# Mutating an antibody Fv against the FtsQ POTRA domain

The target was the POTRA domain of cell division protein FtsQ from Alcanivorax borkumensis.

Target sequence: YPIRKVGVDGVTDVRRQQQIETALAALVREENYFSVPLEEIYQQSQGLSWVEEVSVRRQWPDTVVLTVEER

Starting Fv, numbered sequentially along each chain: VH: EVQLQQSGGELAKPGASVKMSCKSSGYTSAFEFMHWAKQAAGAGLEWIGYILPSFGKTAYNAAFKGKATLAADKSSSTAYMAAAALTSEDSAVYYCARDDPEDSIYWGQGTTLTVSS VL: DVLMTQAPLTLPVSLGDQASISCRSSQALVTGFGTDALEWYLQKPGQSPALLIYKASNRYSGVPDRFSGSGSGTDFTLKISRVEAEDLGVYYCFQLRYESFTFGGGTKLEIK

The two are predicted to dock like this:
């Protein structure tokens, strides 16, 4: 069950959104449902200075979504 | 302000290897990319690849697989590019570029590699 | 690989002229979010490249209003409304939709 799509929600700055989308795509490439490093993605996203809250989840069947609440 | 400082120019013989560095002066972000690009004299830019230092994830332009190896040391905020089996076709200026969602995009000043017989 | 073709290769202008540079990709660059993963860079003589435009049409911070990007899919254009001496150099388009990421061949903007 390879991951085929990534999503980034809640990021208003267009350049930040592009950069994070590109990073997520890189991180899920060659990963499957069970090998995607969701916890590490969550922890690293919480470290961004402009982020208030984050969630990282899979959406069946093949999508990883990062949702951001900005400060 | 983030600045990128690349290592000094290199003179190498055919068949040798080289390792060049790119040091960031600012903090390291989780989703930072360090990109590398090549520009031979009088030529355009070629993308070599990237590394995500926080994750150790790399990707390469197919033309540079087997030629270039990218690495990073997060503790020293330094990225590295190694090139092996050098030929005169590897003579170029090599740039690193940092792209970071906490910050702007920054390019290093370039490292000149000259491969001569 | 995605082939990026720029035209013209050399663009001679007088100061104050409008300049227009085209970039064509061999594959559509639109992402799943409906935006195009295309950037424009300027490399001034003796300098490192600098980002001008991202997502095809967004000016990077500090880039003057005389620069504008347009286009979608496979056809993109960079326009400079009134060329100034500081705008001279080589312009590159860059796609980051598909790995391997690729630069266009460059367009040299120079004085007639």
């Amino acid at each position: 069950y390879p991951i085929r799509k990534v999503g980034v929600d809640g990021v208003t700055d267009v350049r930040r959104q592009q950069q994070i989308e590109t990073a997520l795509a890189a991180l899920v490439r060659e990963e499957n449902y069970f090998s995607v490093p969701l916890e590490e993605i969550y922890q690293q996203s919480q470290g961004l200075s402009w982020v208030e809250e984050v969630s990282v989840r899979r959406q069946w069947p093949d999508t990883v979504v990062l949702t951001v609440e900005e400060r | 302000e983030v600045q990128l400082q690349q290592s000094g120019g290199e003179l190498a013989k055919p068949g040798a290897s080289v390792k060049m560095s790119c040091k960031s002066s600012g903090y390291t972000s989780a989703f930072e990319f360090m990109h590398w690009a090549k520009q031979a004299a009088g030529a355009g830019l070629e993308w070599i690849g990237y590394i995500l230092p926080s994750f150790g994830k790399t990707a390469y332009n197919a033309a540079f697989k087997g030629k270039a190896t990218l690495a990073a040391d997060k503790s020293s905020s330094t990225a590295y590019m190694a090139a092996a089996a050098l030929t005169s076709e590897d003579s170029a200026v090599y740039y690193c570029a940092r792209d970071d969602p906490e910050d702007s995009i920054y390019w290093g000043q370039g490292t000149t590699l000259t491969v001569s017989s | 690989d995605v082939l990026m073709t720029q035209a013209p290769l050399t663009l001679p202008v007088s100061l104050g002229d409008q300049a227009s540079i085209s970039c064509r990709s061999s594959q559509a660059l639109v992402t799943g979010f409906g935006t195009d993963a295309l950037e424009w860079y300027l490399q001034k003589p003796g300098q490192s490249p600098a980002l001008l435009i991202y997502k095809a049409s967004n000016r990077y911070s500090g880039v003057p209003d005389r620069f504008s990007g347009s286009g979608s899919g496979t056809d993109f254009t960079l326009k400079i409304s009134r060329v100034e001496a500081e705008d001279l150099g080589v312009y590159y388009c860059f796609q980051l939709r598909y790995e391997s990421f690729t630069f266009g061949g460059g367009t040299k903007l120079e004085i007639k």

All structures and effects on binding were computed rather than measured.

## CDR-H3

The first step was VH D99V. The aspartate formed a salt bridge with target R15, and its backbone hydrogen-bonded to target Q19. The mutation was predicted to be unfavorable for binding, so the starting design remained the baseline. Valine only rested against Q19, and VH F31 and P101 lost their backbone hydrogen bonds to the target. Removing the charged partner of R15 probably loosened the surrounding contacts.

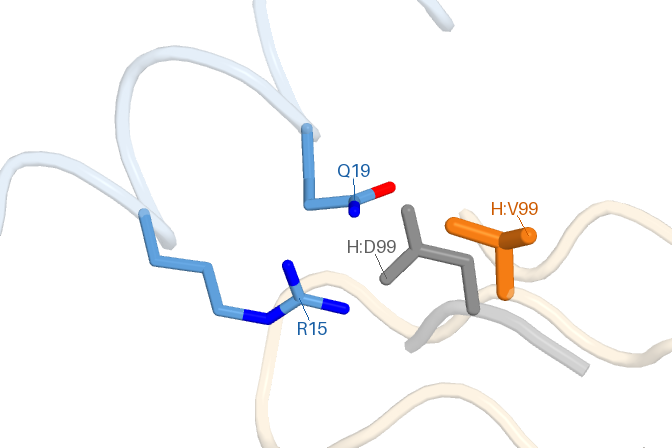
VH D99V beside target R15 and Q19, with the old side chain gray, the new one orange and target residues blue. The close-ups each come from a single predicted structure, whose polar contacts are dashed; the text counts only contacts that most of the models share.

VH S104G replaced a serine that had no steady contact with the target. In a word, the prediction was better, and this design became the baseline. Glycine made no steady contact either, but VL Y54 gained a hydrogen bond to the backbone of target R15, and VH K57 no longer sat close to the like charge of target R29. Glycine's backbone freedom may have let the loop settle differently.

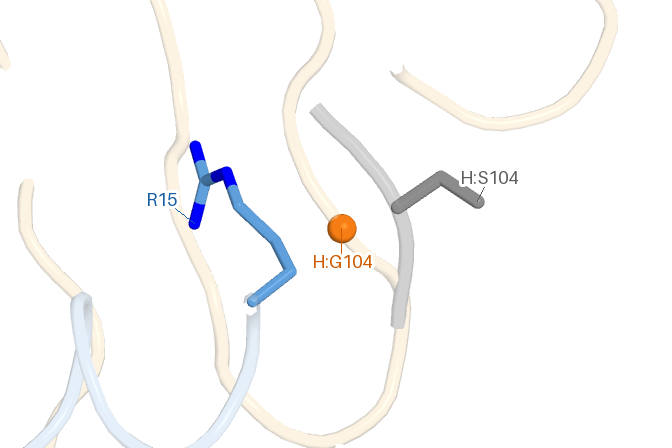
VH S104G with target R15.

VH D99V came up again on the new baseline, where the aspartate still held target R15 and Q19. Following the mutation, the modelled complex was far less stable, and the baseline stood. The pose shifted, valine only grazed Q19, and VH F31 again lost its hydrogen bond to that residue. The aspartate seemed to help position the whole Fv.

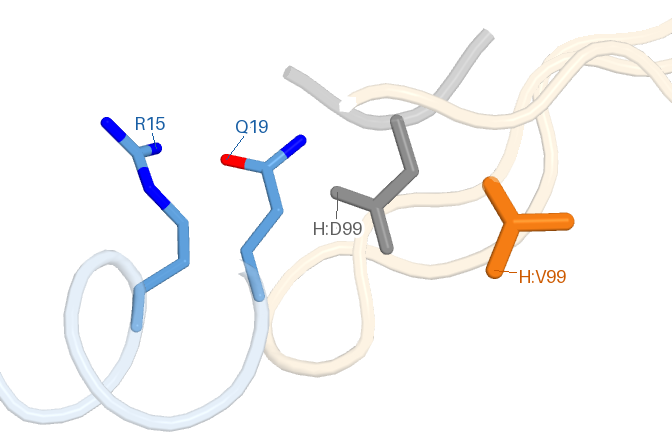
VH D99V with target R15 and Q19.

## The heavy-chain loops and the VL framework

VH L52I/F55L changed CDR-H2, where L52 touched target L27 and F55 lay across target L27, E40, I41 and Q44. Against the baseline, the pair was predicted to lose on binding by a wide margin and was dropped. I52 touched target A23 instead, L55 kept only L27 and Q44, and VH F31 lost several contacts. Leucine probably could not cover the surface that the ring had, although neither mutation was tested alone.

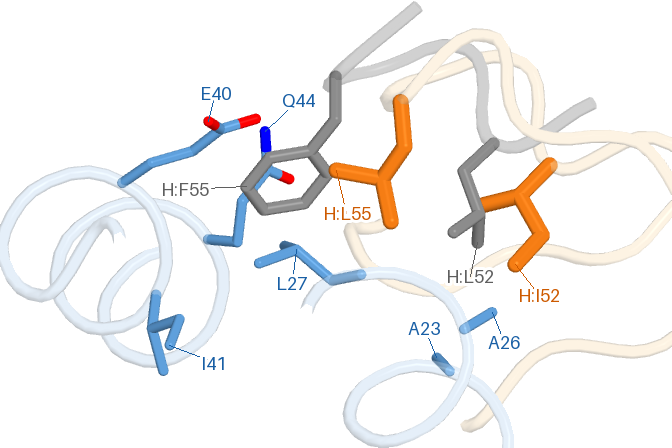
VH L52I/F55L with target A23, A26, L27, E40, I41 and Q44.

VH D99Q put a neutral amide in place of the aspartate that bonded to target R15 and Q19. Under this mutation, predicted affinity went down sharply, and it was not kept. Glutamine leaned on Q19 but preserved neither bond, and new hydrogen bonds elsewhere did not compensate. Polarity alone was apparently no substitute for a negative charge.

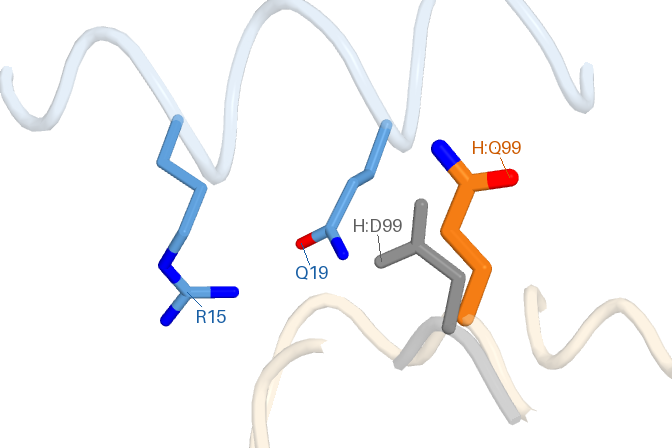
VH D99Q with target R15 and Q19.

VH P101R replaced a CDR-H3 proline that nestled against target Q19 and I20 and hydrogen-bonded through its backbone to target R16. The predicted affinity trailed that of the baseline, which stayed. Arginine gave up the hydrogen bond and the I20 contact, lying against Q19 and close to target R15. Charge repulsion and the loss of proline's rigidity were both plausible costs.

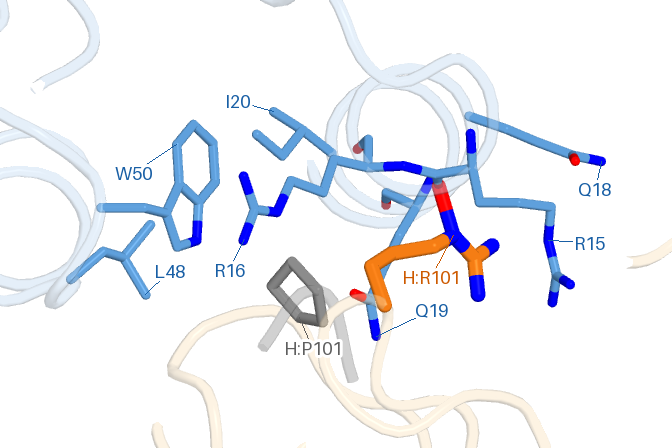
VH P101R with target R15, R16, Q18, Q19, I20, L48 and W50.

VL Y54G removed a framework tyrosine that covered target V14 and R15 and hydrogen-bonded to the R15 backbone. This was computed to be unfavorable for binding and was discarded. Glycine merely brushed target Q18. VH picked up backbone hydrogen bonds elsewhere, but these apparently could not replace the ring's cover over the start of the target helix.

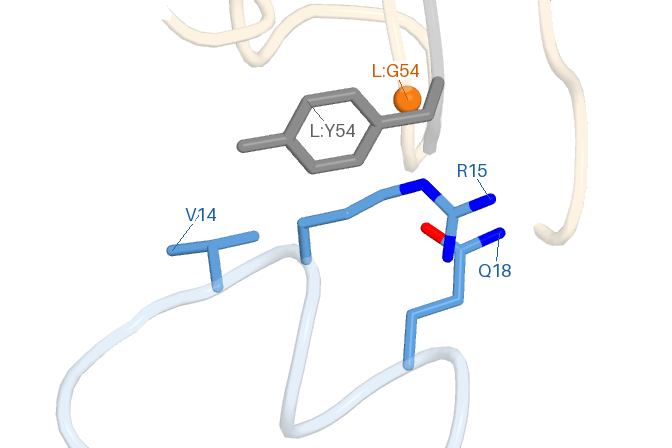
VL Y54G with target V14, R15 and Q18.

VH E102A shortened a CDR-H3 glutamate that touched target L48 and hydrogen-bonded to both the side chain and the backbone of target S49. The predicted effect, summed up in a word, was neutral, and the baseline kept its glutamate. Alanine only skimmed target R16 and W50, while VH P101 gained contact with W50. The glutamate's hydrogen bonds may have been worth little more than those it could make with water.

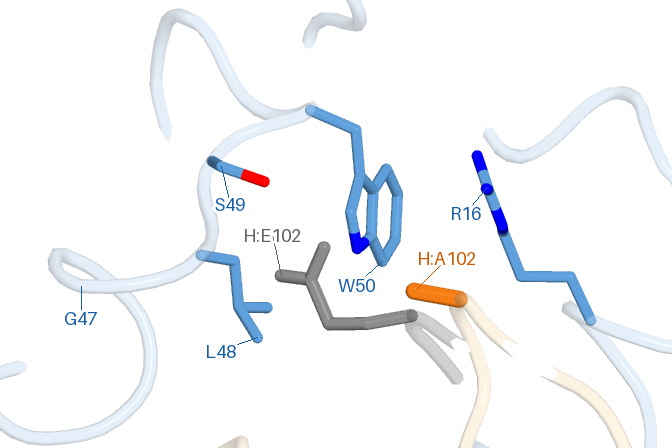
VH E102A with target R16, G47, L48, S49 and W50.

VH K57V replaced a CDR-H2 lysine that hydrogen-bonded to the backbone of target R29. Afterward the complex was predicted to be less stable, so lysine stayed. Valine touched target A26, which VH F33 no longer did, and the backbone of VH T58 bonded to R29. A short, nonpolar side chain probably suited this charged target loop less well than a long, polar one.

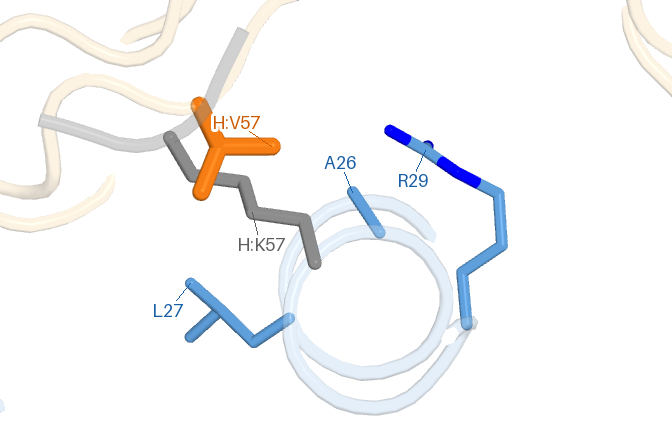
VH K57V with target A26, L27 and R29.

VH F31W enlarged a CDR-H1 ring that sat among target I20, A23, L27, S45, L48 and L66, with a backbone hydrogen bond to target Q19. In the model it likely lost to the baseline on binding, and it was set aside. Tryptophan kept the hydrogen bond and reached target L24, I41 and Q44, but left I20 and L66. The larger ring seemed to fit this hydrophobic pocket less well, despite its wider reach.

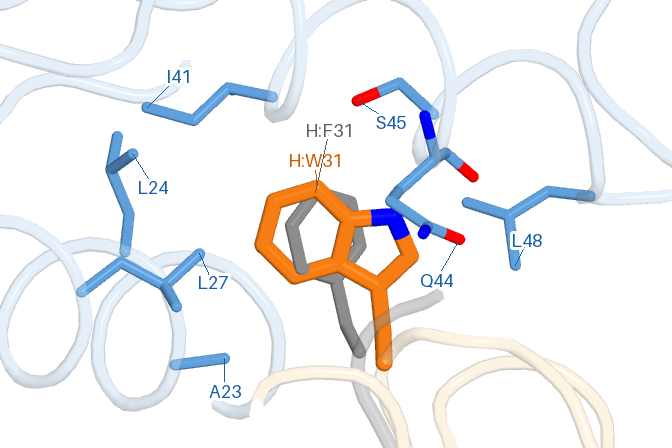
VH F31W with target A23, L24, L27, I41, Q44, S45 and L48.

## Around the helix carrying target R15 and A23

VH D100T changed a CDR-H3 aspartate that had only glancing contact with target Q19. Under this mutation, predicted affinity went up, and the baseline now carried VH D100T/S104G. Threonine was just as marginal against Q19, but the neighboring VH P101 shifted its packing from Q19 to target R16 and W50. The benefit may have come from reseating the loop or shedding an unpaired charge; threonine's own contacts did not explain it.

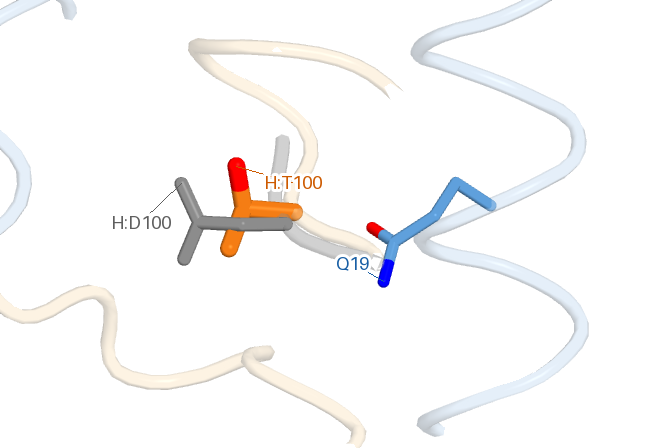
VH D100T with target Q19.

VH L52M replaced the CDR-H2 leucine that rested on target L27. The computed affinity about equaled that of the baseline, so the mutation was not adopted at this step. Methionine kept L27 and added target A23, with no changes elsewhere. Either flexible hydrophobic side chain seemed adequate for this patch.

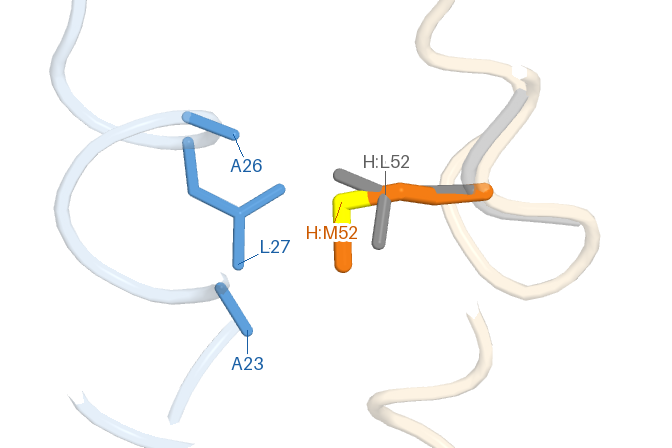
VH L52M with target A23, A26 and L27.

VL A37V enlarged a CDR-L1 alanine with no steady target contact. It was predicted to be neutral for binding, and alanine was retained. Valine just reached target Q18, probably too lightly to matter.

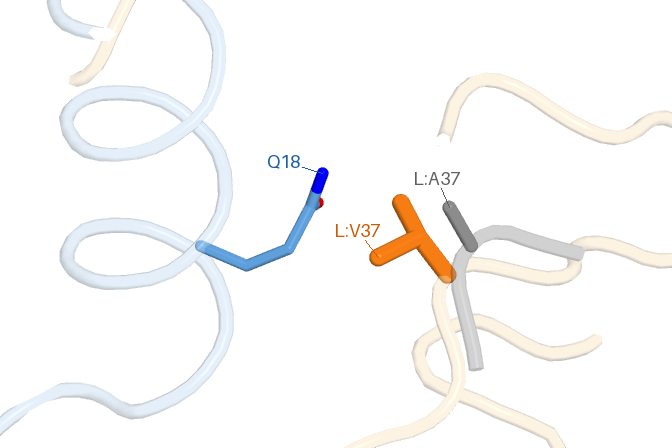
VL A37V with target Q18.

VH P101I replaced the proline, which by now lay against target R16, I20 and W50 and still hydrogen-bonded to R16. The one-word prediction was worse, by a large margin, and the baseline held. Isoleucine kept the packing and extended it to target Q19 and L48, but lost the backbone hydrogen bond, as arginine had. Proline's hold on the loop's shape probably mattered more than extra hydrophobic contact.

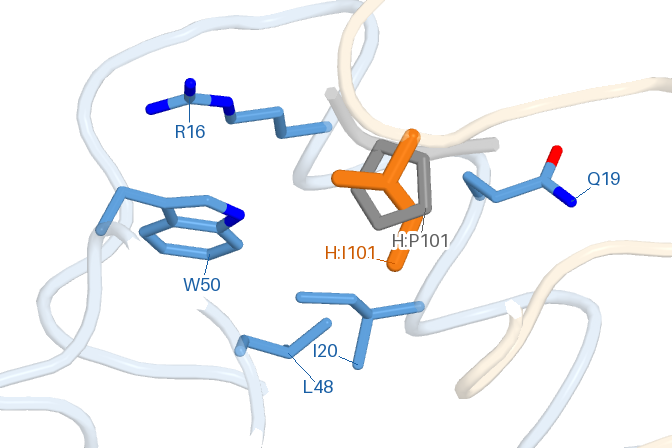
VH P101I with target R16, Q19, I20, L48 and W50.

The next step combined VH P101I with VL Y54W. The proline held target R16, I20 and W50, while the tyrosine covered target V14, R15 and Q18 and bonded to the R15 backbone. With both mutations, the modelled complex was much less stable, and neither was kept. I101 touched only R16 and Q19, W54 touched only R15, and VH D99 lost its salt bridge. Since P101I had already fared badly alone, this showed only that tryptophan did not rescue it.

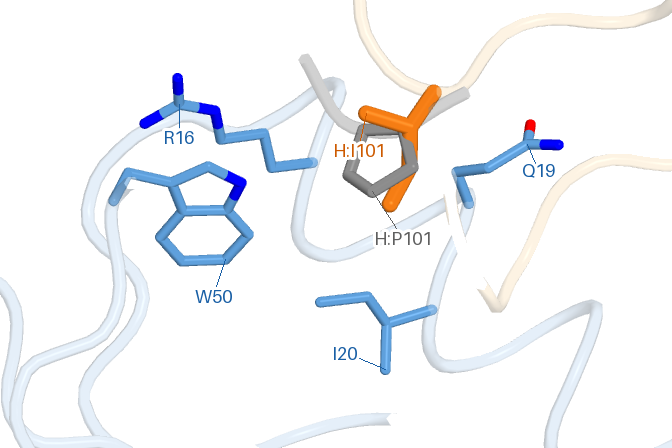
VH P101I with target R16, Q19, I20 and W50.

VH I105D placed a carboxylate at a CDR-H3 position where isoleucine only grazed target R15. Against the baseline, it was predicted to lose heavily on binding and was rejected. Aspartate came into no firmer contact with R15. VL E39 gained a salt bridge to that arginine, while VL Y60 lost touch with it and VH F31 left target L66. These changes did not clearly explain so large a drop, but isoleucine may have supported the loop from within the Fv.

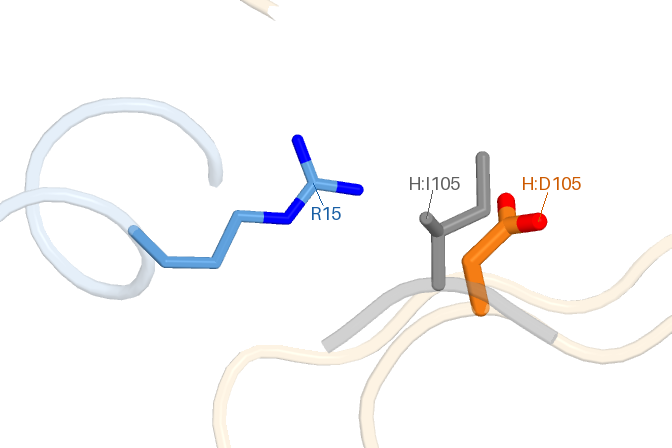
VH I105D with target R15.

## CDR-L3 and the heavy-chain loops

VH L52M was paired with VL R97S. The leucine touched target L27, and the CDR-L3 arginine had no steady target contact. Under the pair, predicted affinity rose, and both mutations entered the baseline. M52 again spanned target A23 and L27, and the backbone of S97 hydrogen-bonded to target R29. VH K57 gained a salt bridge with target E30, VL G32 formed a backbone-to-backbone hydrogen bond with target V6, and VL F33 reached target I3.

Because L52M alone had been neutral on the same baseline, R97S probably drove the gain, by itself or together with methionine. Removing a bulky positive side chain may have let VL approach R29 and the nearby strand.

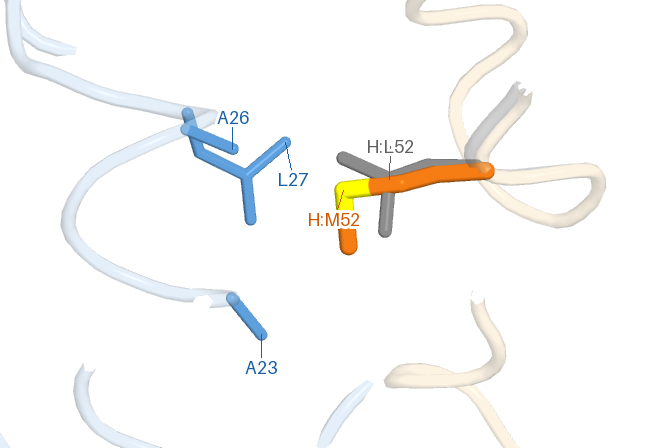
VH L52M with target A23, A26 and L27.

VH D99G/VL L96V removed the aspartate bonded to target R15 and Q19 and shortened a CDR-L3 leucine that lay against target T22. The pair's predicted affinity fell short of the baseline's, and it was not carried forward. Glycine kept the backbone hydrogen bond to Q19 but had no salt bridge, valine only brushed target Q18 and T22, and VH K57 lost its pairing with target E30. The result fitted the earlier D99 substitutions, although the share due to L96V was unknown.

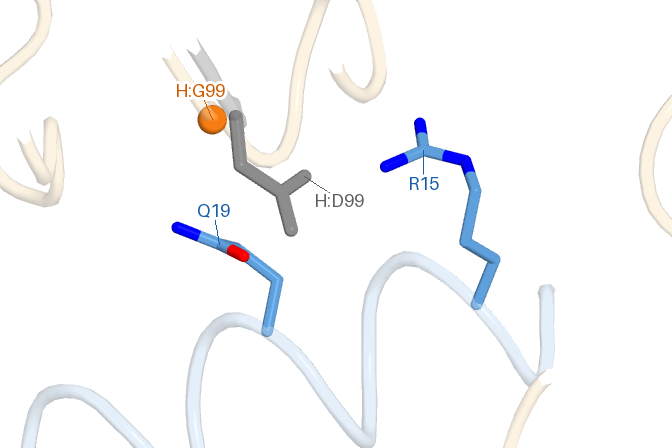
VH D99G with target R15 and Q19.

## The whole interface

The best design carried VH L52M/D100T/S104G and VL R97S. Its modelled interface was confident, and its predicted binding was far better than that of the starting Fv.

Final sequences: VH: EVQLQQSGGELAKPGASVKMSCKSSGYTSAFEFMHWAKQAAGAGLEWIGYIMPSFGKTAYNAAFKGKATLAADKSSSTAYMAAAALTSEDSAVYYCARDTPEDGIYWGQGTTLTVSS VL: DVLMTQAPLTLPVSLGDQASISCRSSQALVTGFGTDALEWYLQKPGQSPALLIYKASNRYSGVPDRFSGSGSGTDFTLKISRVEAEDLGVYYCFQLSYESFTFGGGTKLEIK

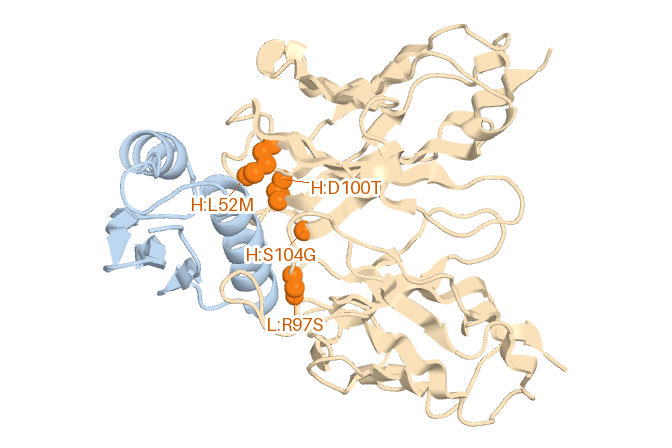
The final complex, with the target pale blue, the Fv pale orange and the side chains that differ from the start as orange spheres.

The predictions favored a negative charge at VH 99 to pair with target R15, proline at VH 101 against target R16, I20 and W50, and tyrosine at VL 54 over target V14 and R15. On the hydrophobic surface between the target's helices, they favored phenylalanine at VH 31, and phenylalanine at VH 55 alongside leucine or methionine at VH 52. Near target R29 and E30, they preferred lysine at VH 57 and, with VH M52 present, serine over arginine at VL 97.

Positions with little direct contact also counted: the models preferred threonine at VH 100, glycine at VH 104 and isoleucine at VH 105, whereas VH 102 tolerated alanine and VL 37 tolerated valine. They argued against neutralizing VH D99, replacing VH P101, stripping the ring from VL Y54, enlarging VH F31 or putting aspartate at VH 105. Larger side chains that simply touched more of the target brought no predicted gain on their own.